# Reading an Antibody Interface on IscR, One Substitution at a Time

The target is IscR, a bacterial transcription factor that regulates genes for iron-sulfur cluster assembly. The binder is an antibody Fv, made of a heavy-chain variable domain (VH) and a light-chain variable domain (VL).

Target, IscR: MKLTSRGRYAVTAILDIALHGKDMPVSLADISDRQAISLSYLEQLFAQLRREGLVHSVRGPGGGYQLGKSVEEINVGMIIAAVNESVDLSKCKGNGNCSNNSRCLTHSLWERLENQIEQYLHTITLAELVEENSDHDCETSHCHDHHH

Starting design, VH and VL: VH: DVQLQESGPSLVKPSQTLSLTCSVTGDSILFAQNSWIRKFPGNRLEYMGYVKSLGTTNYNPSLKSRISITRDTSKNQYYLDLNSVTTEDTATYYCANLLNYYWGQGTLVTVSA VL: DIVLTQSPATLSVTPGNSVSLSCRASQSKNLILHWYQQKSHESPRLLIKFGYKRSSGIPSRFSGSGSGTDFTLSINSVETEDFGMYFCQQYLKDSSTFGGGTKLEIK

Backbone model:
């Protein structure tokens, strides 16, 4: 099974905003530079992400994008769904008619795997991804102040 | 096509063990979360527990002293044993695969003297 | 344990009208929440996955929304076949719980 670049780039771009955009909106140009994703591709992804409310745009000088929901409310499953990427491991695309109006021999196997992956991705919050990138080592104002 | 079918007694006396079988066709139980759910009179649903790969179980804490969920992969069946039943255990019992969203049709079990 | 509170308990509606059913979780962590329909003498039928994603074969008049702890199932232009019970379900690693249900009945 292989996720496409759309899903990976969408998750990477939103995570970049979560890491670098706490105080200010993040421009797509900055994301493009940091993450090596073409600006035109980011524009396509962000049109979809904005439509689903995962980000919102800020106009004007110093504008860009901000998260549309808190990092605890956004999960990887939502991001991937927003850019119209699905986990589809069977040629039947989940309709049960793989060949000659019948299910393929392994349809149930791929359906189980697709469902497990989809559920797993919906359990991974953006907050968890922020935590895994340890250079953002605090979620509150008390980071680094405990031992002076 | 995946089908789950419950079987077992429809009447059990208080203090006995309720024993049910779920027979699964069209898919293997090997890697599924093979679950039991029950519906009480009044339409409240209660998750009871599951058994999955390697025989690993998870039980609702309210039942953990009385419940056992086991499987026989060679028959593609899994089982519910609920010990020391009372009239409060009267319910429709469903086997289900909650990960893949398959449900059996349910079987009503009445507990009465 | 997570408690799912569904409201209203009963909802009477004339066919053709639209309704919304509520499910509230007792905790604010990111939930896996599903909506099921159960008609009399039938097993539960999956309607909406993850709070928003319509399951295969479900009519477009059913939709789900919400996040965090507050979720809504909407039925546009209720049809006579839609009457029955509606349950929300959360699915977590070590537990699964169901809401108390909403009965959708003909007015």
């Amino acid at each position: 099974m292989k996720l496409t670049s759309r899903g990976r780039y969408a998750v990477t771009a939103i995570l970049d905003i979560a890491l670098h955009g706490k105080d200010m909106p993040v421009s797509l140009a900055d994301i493009s530079d940091r993450q090596a994703i073409s600006l035109s591709y980011l524009e396509q992804l962000f049109a979809q992400l904005r439509r689903e409310g995962l980000v919102h745009s800020v106009r004007g000088p110093g504008g860009g994008y901000q998260l549309g929901k808190s990092v605890e409310e956004i999960n990887v499953g939502m991001i991937i769904a927003a850019v119209n990427e699905s986990v589809d491991l069977s040629k039947c695309k989940g309709n049960g008619n793989c060949s000659n109006n019948s299910r393929c021999l392994t349809h149930s196997l791929w359906e189980r795997l697709e469902n497990q992956i989809e559920q797993y991705l919906h359990t991974i919050t953006l907050a968890e991804l922020v935590e895994e990138n340890s250079d953002h080592d605090c979620e509150t104002s008390h980071c680094h102040d405990h031992h002076h | 096509d995946v089908q789950l079918q419950e079987s077992g007694p429809s009447l059990v006396k208080p203090s006995q063990t309720l024993s049910l079988t779920c027979s699964v066709t069209g898919d293997s139980i090997l890697f599924a979360q093979n679950s039991w759910i029950r519906k009480f009179p009044g339409n409240r649903l209660e998750y009871m527990g599951y058994v999955k790969s390697l025989g690993t179980t998870n039980y609702n804490p309210s039942l953990k002293s009385r419940i056992s969920i086991t499987r026989d992969t060679s028959k593609n069946q899994y089982y519910l044993d609920l010990n020391s039943v009372t009239t409060e255990d009267t319910a429709t019992y469903y086997c289900a695969n909650l990960l893949n969203y398959y449900w059996g049709q349910g079987t009503l079990v009445t507990v009465s003297a | 344990d997570i408690v799912l509170t569904q409201s209203p308990a009963t909802l009477s509606v004339t066919p053709g009208n639209s309704v919304s059913l509520s499910c509230r979780a007792s905790q604010s962590k990111n939930l896996i929440l599903h909506w099921y329909q159960q008609k009399s003498h039938e097993s539960p039928r999956l309607l909406i996955k993850f709070g928003y994603k319509r399951s295969s074969g479900i009519p477009s008049r059913f939709s789900g929304s919400g996040s965090g702890t507050d979720f809504t199932l909407s039925i546009n232009s209720v049809e006579t076949e839609d009457f029955g019970m509606y349950f929300c379900q959360q699915y977590l690693k070590d537990s699964s719980t169901f809401g108390g249900g909403t009965k959708l009945e003909i007015k």

Residues are numbered sequentially along each chain, so antibody positions may differ from standard schemes.

The site is largely one helical stretch of IscR, from Ser108 to Thr123. It offers a positive charge at Arg112, negative charges at Glu111 and Glu118, and polar side chains such as Asn115, Gln119 and His122. In the starting model, VH covered the earlier part of this stretch. Asp27 formed a salt bridge with target Arg112, while Tyr101 and Tyr102 hydrogen-bonded to target Gln119 and Glu111. VL covered the later part: Ile32 and Phe50 supplied nonpolar contact, Tyr52 met target His122, and Lys49 and Lys53 paired with target Glu118.

Structures and outcomes alike come from computational prediction; nothing here was measured. In each round, substitutions were made on the current lead, meaning the best design so far.

## Round 1: VL Ile32Leu and Leu33Phe

This round made two neighboring substitutions in CDR-L1, Ile32Leu and Leu33Phe. Together they were predicted to stabilize the complex, and the pair became the current lead. Ile32 had packed against target Gln119 and Thr123; Leu32 kept both contacts and added His122. Position 33 had no steady target contact before or after. Nearby, VL Asn30 gained a hydrogen bond to target Glu128. Leucine's differently branched side chain may have reached His122 more easily, but the two substitutions were not separated.

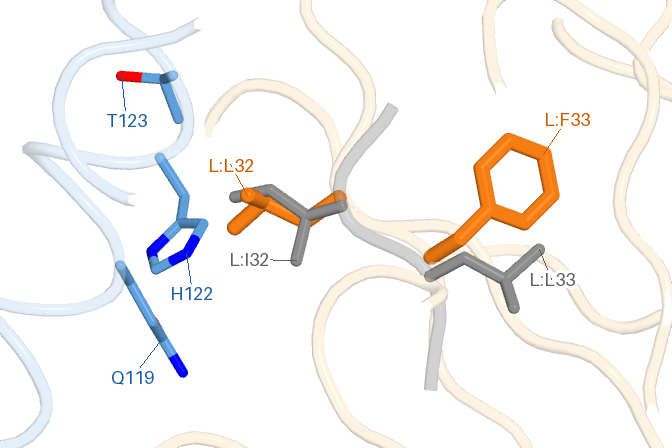
Close-up of VL Ile32Leu and Leu33Phe, with the old side chains in gray, the new ones in orange, and target Gln119, His122 and Thr123 in blue. These views use one predicted model apiece and draw its polar contacts as dashes; a bond that most other predictions lack is treated as absent in the text.

## Round 2: VH Asp27Glu and VL Leu32Lys

One substitution fell in CDR-H1, Asp27Glu, and one in CDR-L1, Leu32Lys. The pair was predicted to destabilize the complex severely, so the current lead stood. Asp27 had hydrogen-bonded to target Ser108 and formed a salt bridge with Arg112, while Leu32 had packed on Gln119, His122 and Thr123. The new model placed neither replacement reliably against the target. Glutamate keeps the negative charge, so a plausible inference is that putting a charged lysine in a nonpolar contact did much of the harm, though the longer acid may have contributed.

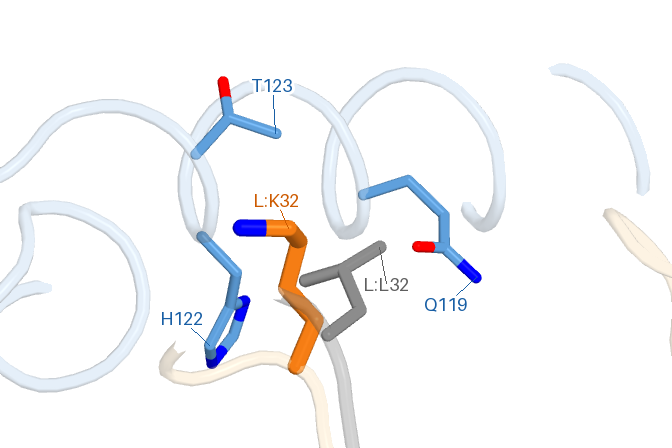
Close-up of VL Leu32Lys, with target Gln119, His122 and Thr123 drawn.

## Round 3: VH Phe31Ser, VH Tyr101Pro and VL Phe50His

Three loops changed at once: Phe31Ser in CDR-H1, Tyr101Pro in CDR-H3 and Phe50His in CDR-L2. The set was predicted to destabilize the complex by a wide margin, and the current lead was kept. Phe31 had made only slight contact with target Arg112. Tyr101 had hydrogen-bonded to Gln119, and Phe50 had packed on Glu118, Gln119 and His122. None of the replacements had a dependable placement. Proline has no side-chain hydroxyl to replace tyrosine's hydrogen bond, which may be part of the loss; the shares of the three cannot be divided.

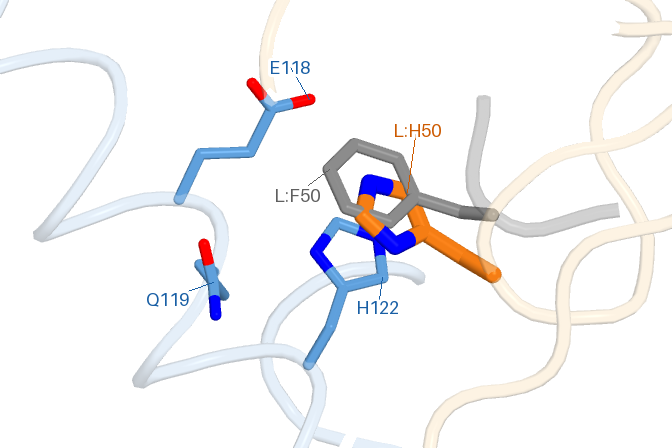
Close-up of VL Phe50His, with target Glu118, Gln119 and His122 drawn.

## Round 4: VH Leu54Ser

A single substitution, Leu54Ser, was made in CDR-H2. It was predicted to stabilize the complex and was carried forward into the current lead. Neither leucine nor serine touched the target steadily. The visible change was in CDR-H3, where the backbone of VH Leu99 gained a hydrogen bond to target Gln119 and its packing on Gln116 disappeared. Since residue 54 itself made no contact, any effect was presumably indirect, and the contacts do not show how it arose.

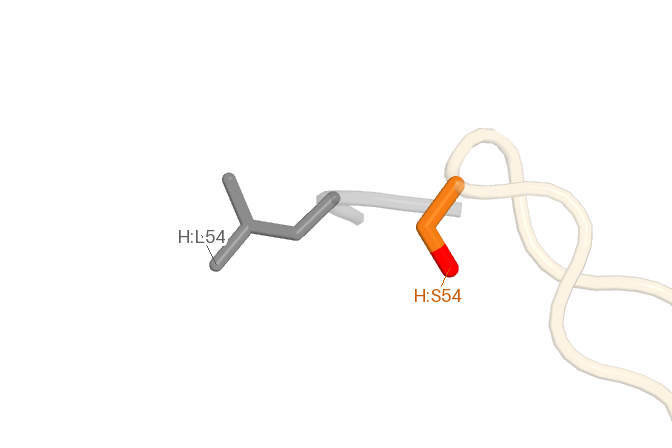
Close-up of VH Leu54Ser, with no target residue close enough to be drawn.

## Round 5: VH Phe31Leu and VL Leu92Asn

The substitutions were Phe31Leu in CDR-H1 and Leu92Asn in CDR-L3. Together they were predicted to destabilize the complex, leaving the current lead in place. Phe31 had packed on target Arg112; Leu31 made only marginal contact with Leu109 and Arg112. Position 92 had no steady contact in either version. VL Asn30 lost a hydrogen bond to the backbone of target Thr123, although VH Asp27 regained one to Ser108 and VH Leu99 packed on Gln116 again. Losing the broad aromatic face at position 31 may have weakened the packing on Arg112, but Leu92Asn could also have mattered.

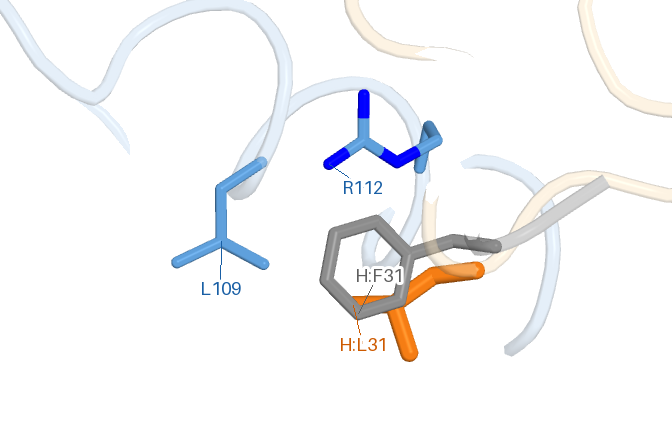
Close-up of VH Phe31Leu, with target Leu109 and Arg112 drawn.

## Round 6: VH Leu99Tyr

Only CDR-H3 changed here, through Leu99Tyr. The substitution was predicted to destabilize the complex, and the current lead did not change. The backbone of Leu99 had hydrogen-bonded to target Gln119. With tyrosine, the backbone bonded to Asn115 instead, and the residue packed on Gln116. VH Asp27 gained packing on Ser108, but VH Tyr102 lost its hydrogen bond to Glu111. The larger, more polar side chain may have shifted the loop, trading good contacts for others worth less.

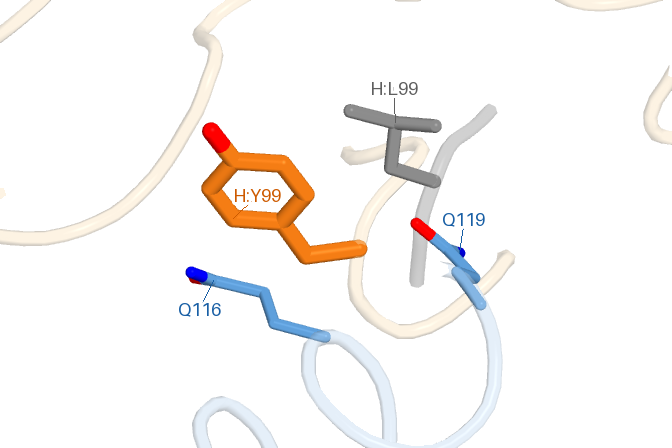
Close-up of VH Leu99Tyr, with target Gln116 and Gln119 drawn.

## Round 7: VH Phe31Glu, VH Tyr102Arg and VL Lys53Arg

This round combined Phe31Glu in CDR-H1, Tyr102Arg in CDR-H3 and Lys53Arg in CDR-L2. The predicted stability was about the same, so the current lead was retained. Glu31 lost the packing on target Arg112 and made only slight contact with Gln116. Arg102 exchanged tyrosine's hydrogen bond to Glu111 for a salt bridge, but also sat near the like-charged target Arg103. Arg53 kept the salt bridge with Glu118, as expected when one positive side chain replaces another. Gains and losses may have offset one another.

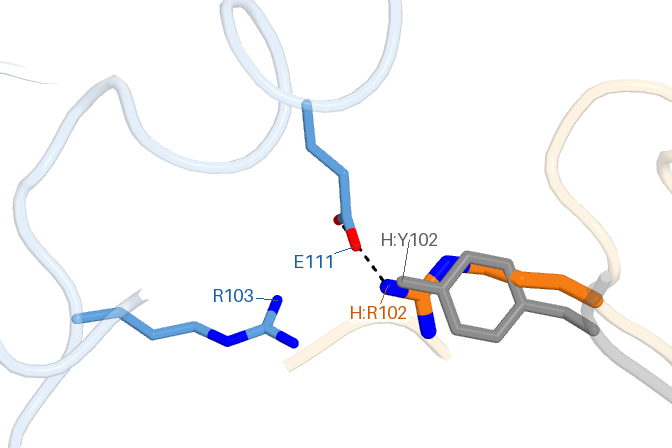
Close-up of VH Tyr102Arg, with target Arg103 and Glu111 drawn.

## Round 8: VH Phe31Thr, VH Leu99Ile and VL Phe50Ser

Phe31Thr in CDR-H1, Leu99Ile in CDR-H3 and Phe50Ser in CDR-L2 were tested together. The combination was predicted to destabilize the complex strongly, and the current lead survived. Before the change, Phe31 packed on target Arg112, the backbone of Leu99 bonded to Gln119, and Phe50 covered Glu118, Gln119 and His122. Afterward, none of the three new residues could be placed with confidence. Two aromatic side chains had given way to small polar ones, a likely loss of contact area, though no single substitution can be blamed.

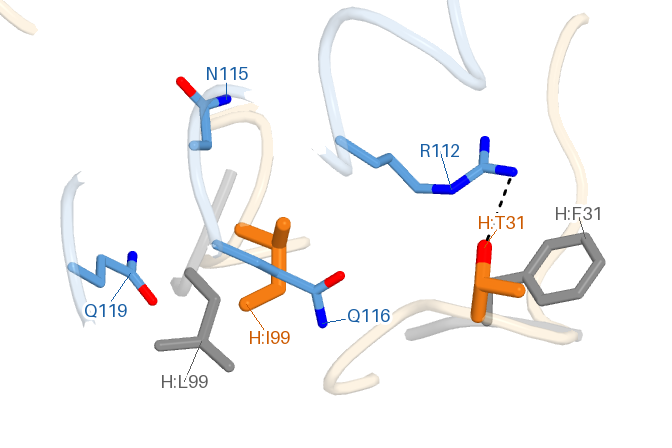
Close-up of VH Leu99Ile and Phe31Thr, with target Arg112, Asn115, Gln116 and Gln119 drawn.

## Round 9: VH Phe31Asp, VL Lys49Leu and VL Tyr52Val

The substitutions were Phe31Asp in CDR-H1, Lys49Leu in the VL framework and Tyr52Val in CDR-L2. As a group they were predicted to destabilize the complex, and the current lead remained. Asp31 barely met target Gln116 in place of the old packing on Arg112. Leu49 lost the salt bridge with Glu118. Val52 lost both the packing on Met78, Ala81 and His122 and the hydrogen bond to His122. VL Asn30 also lost its bond to the backbone of Thr123. Uncharged leucine cannot pair with Glu118, one probable cost among several.

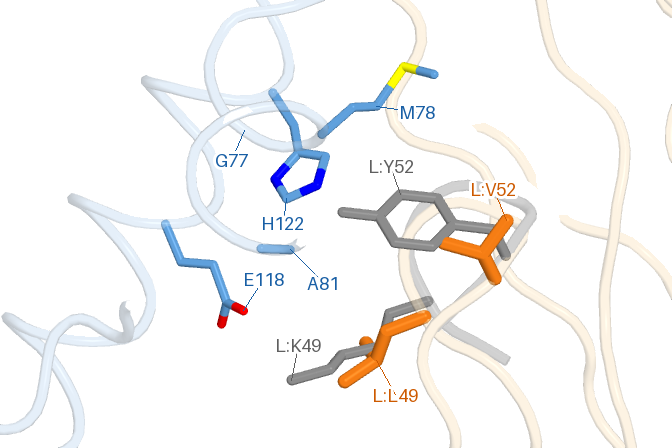
Close-up of VL Tyr52Val and Lys49Leu, with target Gly77, Met78, Ala81, Glu118 and His122 drawn.

## Round 10: VH Asn100Leu and VL Leu32His

Here Asn100Leu in CDR-H3 was paired with Leu32His in CDR-L1. The pair was predicted to destabilize the complex by a large margin, so neither was kept in the current lead. Asn100 had hydrogen-bonded to target Asn115; Leu100 instead packed on Glu111 and Arg112. His32 gained a hydrogen bond to the backbone of Gln119 but no longer packed on His122. The backbone bond of VH Leu99 moved from Gln119 to Asn115, and VL Asn30 lost its bond to Thr123. Leucine cannot replace asparagine's polar interaction, which may explain part of the drop.

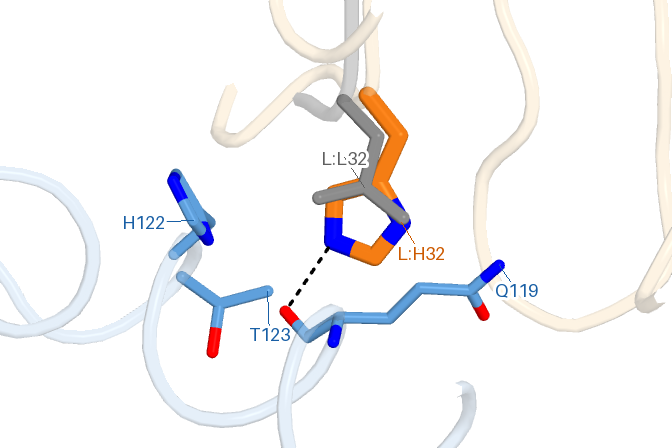
Close-up of VL Leu32His, with target Gln119, His122 and Thr123 drawn.

## Round 11: VH Leu30Ala, VH Leu99Phe and VL Tyr91Leu

This set comprised Leu30Ala in CDR-H1, Leu99Phe in CDR-H3 and Tyr91Leu in CDR-L3. It was predicted to stabilize the complex, and all three entered the current lead. Phe99 preserved the backbone hydrogen bond to target Gln119, unlike Tyr99 in Round 6. Positions 30 and 91 had no steady target contact before or after, and VL Asn30 lost its bond to the backbone of Thr123. The listed contacts therefore do not account for the improvement, nor do they show which substitution supplied it.

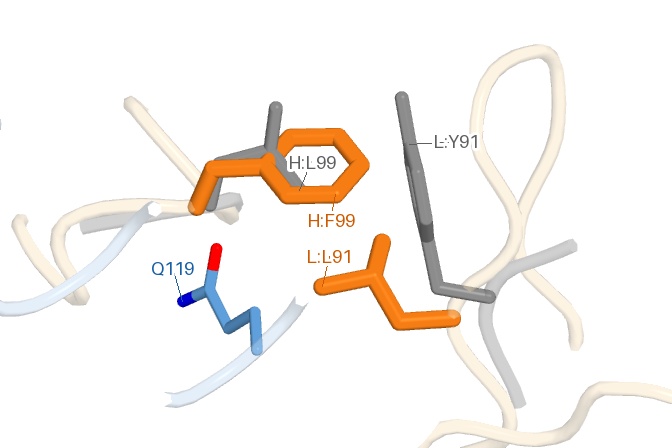
Close-up of VH Leu99Phe and VL Tyr91Leu, with target Gln119 drawn.

## Round 12: VL Phe50Tyr

Phe50Tyr, in CDR-L2, was the sole substitution. Its predicted effect on stability was negligible, and the current lead kept phenylalanine. Tyr50 retained the packing on target Glu118, Gln119 and His122 and added a hydrogen bond to Glu118. Preserving the aromatic ring probably preserved the contact, while the extra bond brought no clear predicted benefit.

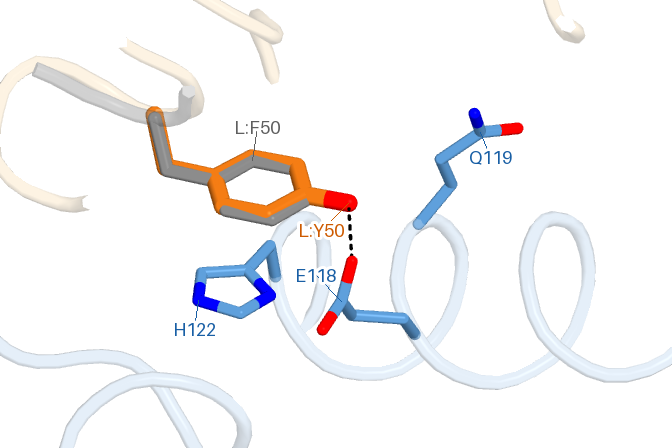
Close-up of VL Phe50Tyr, with target Glu118, Gln119 and His122 drawn.

## Round 13: VL Phe50His and Tyr52Thr

Two CDR-L2 positions changed together, Phe50His and Tyr52Thr. They were predicted to destabilize the complex greatly, and the current lead was untouched. Phe50 had packed on target Glu118, Gln119 and His122; Tyr52 had packed on Met78, Ala81 and His122 and hydrogen-bonded to His122. Neither new side chain had a trustworthy position. Threonine is much smaller than tyrosine and lacks its ring, so lost packing is a reasonable inference, but the two effects remain entangled.

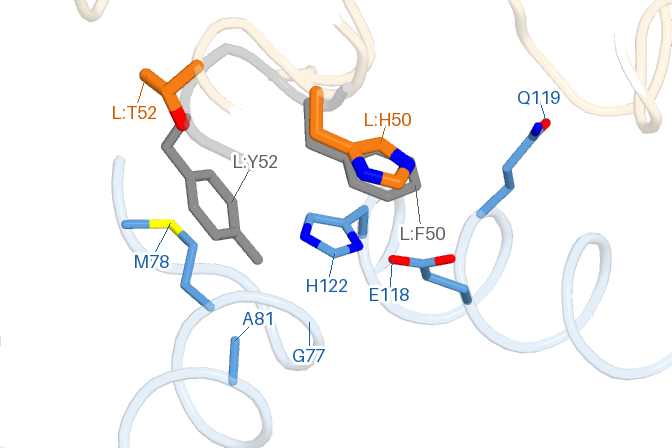
Close-up of VL Phe50His and Tyr52Thr, with target Gly77, Met78, Ala81, Glu118, Gln119 and His122 drawn.

## Round 14: VH Asp27Arg

Asp27Arg, in CDR-H1, was tested alone. It was predicted to destabilize the complex profoundly, and the current lead retained aspartate. Asp27 had formed a salt bridge with target Arg112. Arg27 still packed on that residue, but now with like charges close together. VH Phe31, Asn100 and Tyr102 lost their contacts with Arg112, Asn115 and Glu111. Charge repulsion is the likely cause.

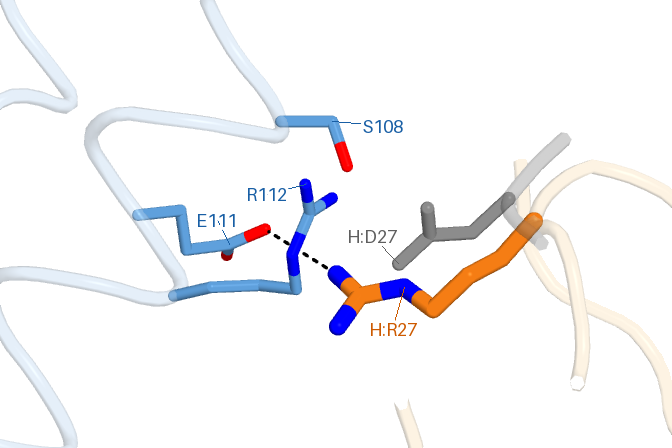
Close-up of VH Asp27Arg, with target Ser108, Glu111 and Arg112 drawn.

## Round 15: VH Phe99Asn, VH Asn100Tyr and VL Leu32Ile

Phe99Asn and Asn100Tyr changed CDR-H3, while Leu32Ile restored the original CDR-L1 residue. The trio was predicted to destabilize the complex heavily, and the current lead stayed put. The backbone bond at position 99 moved from target Gln119 to Asn115. Tyr100 gave up Asn100's bond to Asn115 but packed on Glu111 and Arg112 and hydrogen-bonded to Arg112 and the backbone of Ser108. Ile32 kept the packing on Gln119 and Thr123. Swapping nonpolar phenylalanine for polar asparagine may have hurt, but the added contacts at position 100 show that counting interactions does not predict the outcome.

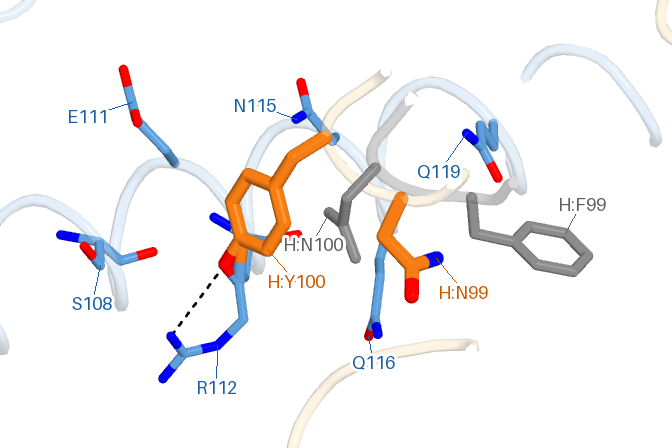
Close-up of VH Asn100Tyr and Phe99Asn, with target Ser108, Glu111, Arg112, Asn115, Gln116 and Gln119 drawn.

## The Final Design

The overall best was the lead from Round 11. It carries VH Leu30Ala, Leu54Ser and Leu99Phe, and VL Ile32Leu, Leu33Phe and Tyr91Leu. It was predicted to be far more stable in complex than the starting design, with moderate confidence in its modelled interface.

Final design, VH and VL: VH: DVQLQESGPSLVKPSQTLSLTCSVTGDSIAFAQNSWIRKFPGNRLEYMGYVKSSGTTNYNPSLKSRISITRDTSKNQYYLDLNSVTTEDTATYYCANLFNYYWGQGTLVTVSA VL: DIVLTQSPATLSVTPGNSVSLSCRASQSKNLLFHWYQQKSHESPRLLIKFGYKRSSGIPSRFSGSGSGTDFTLSINSVETEDFGMYFCQQLLKDSSTFGGGTKLEIK

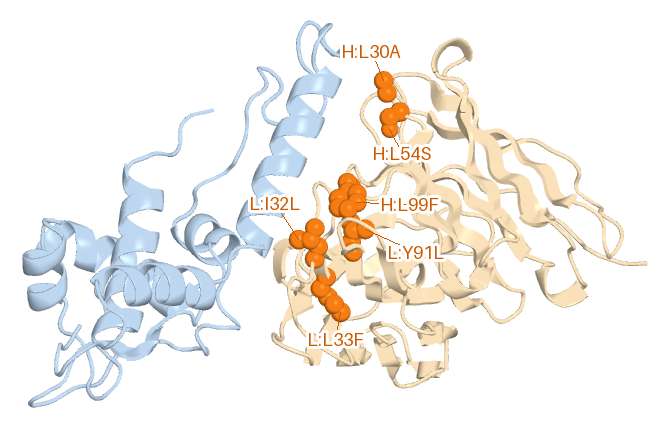
The whole final complex, with the target in pale blue, the binder in pale orange, and the side chains that differ from the start as orange spheres.

## What This Target Wants from a Binder

The predictions favor a negative charge opposite target Arg112. VH Asp27 filled that role, and reversing its charge alone was severely unfavorable. Glutamate is less certain, having been tried only alongside VL Leu32Lys.

In CDR-H3, they favor phenylalanine at position 99, with its backbone bonded to target Gln119, although its benefit was never isolated. Tyrosine there was unfavorable by itself. Asn100 is best kept for its polar contact with target Asn115; leucine and tyrosine both appeared in much poorer combinations. Tyr101 and Tyr102 reach Gln119 and Glu111, but arginine at 102 was tolerated within a neutral set.

On VL, the predictions favor leucine at 32 and an aromatic residue at 50, where phenylalanine and tyrosine were equivalent. Lysine or histidine at 32, and histidine or serine at 50, appeared only in strongly unfavorable combinations. Tyr52 suits the patch around Met78, Ala81 and His122, and smaller replacements accompanied losses. Positive side chains at 49 and 53 suit Glu118; arginine appeared acceptable at 53.

VH Phe31 offers packing on Arg112, but its importance is unsettled: most replacements accompanied losses, while glutamate appeared in a neutral set. Finally, VH Leu54Ser shows that a position without direct contact can still matter in prediction. The safest course is to protect the charge pairs and the aromatic packing, avoid like charges near Arg112, and test combined substitutions separately before assigning credit.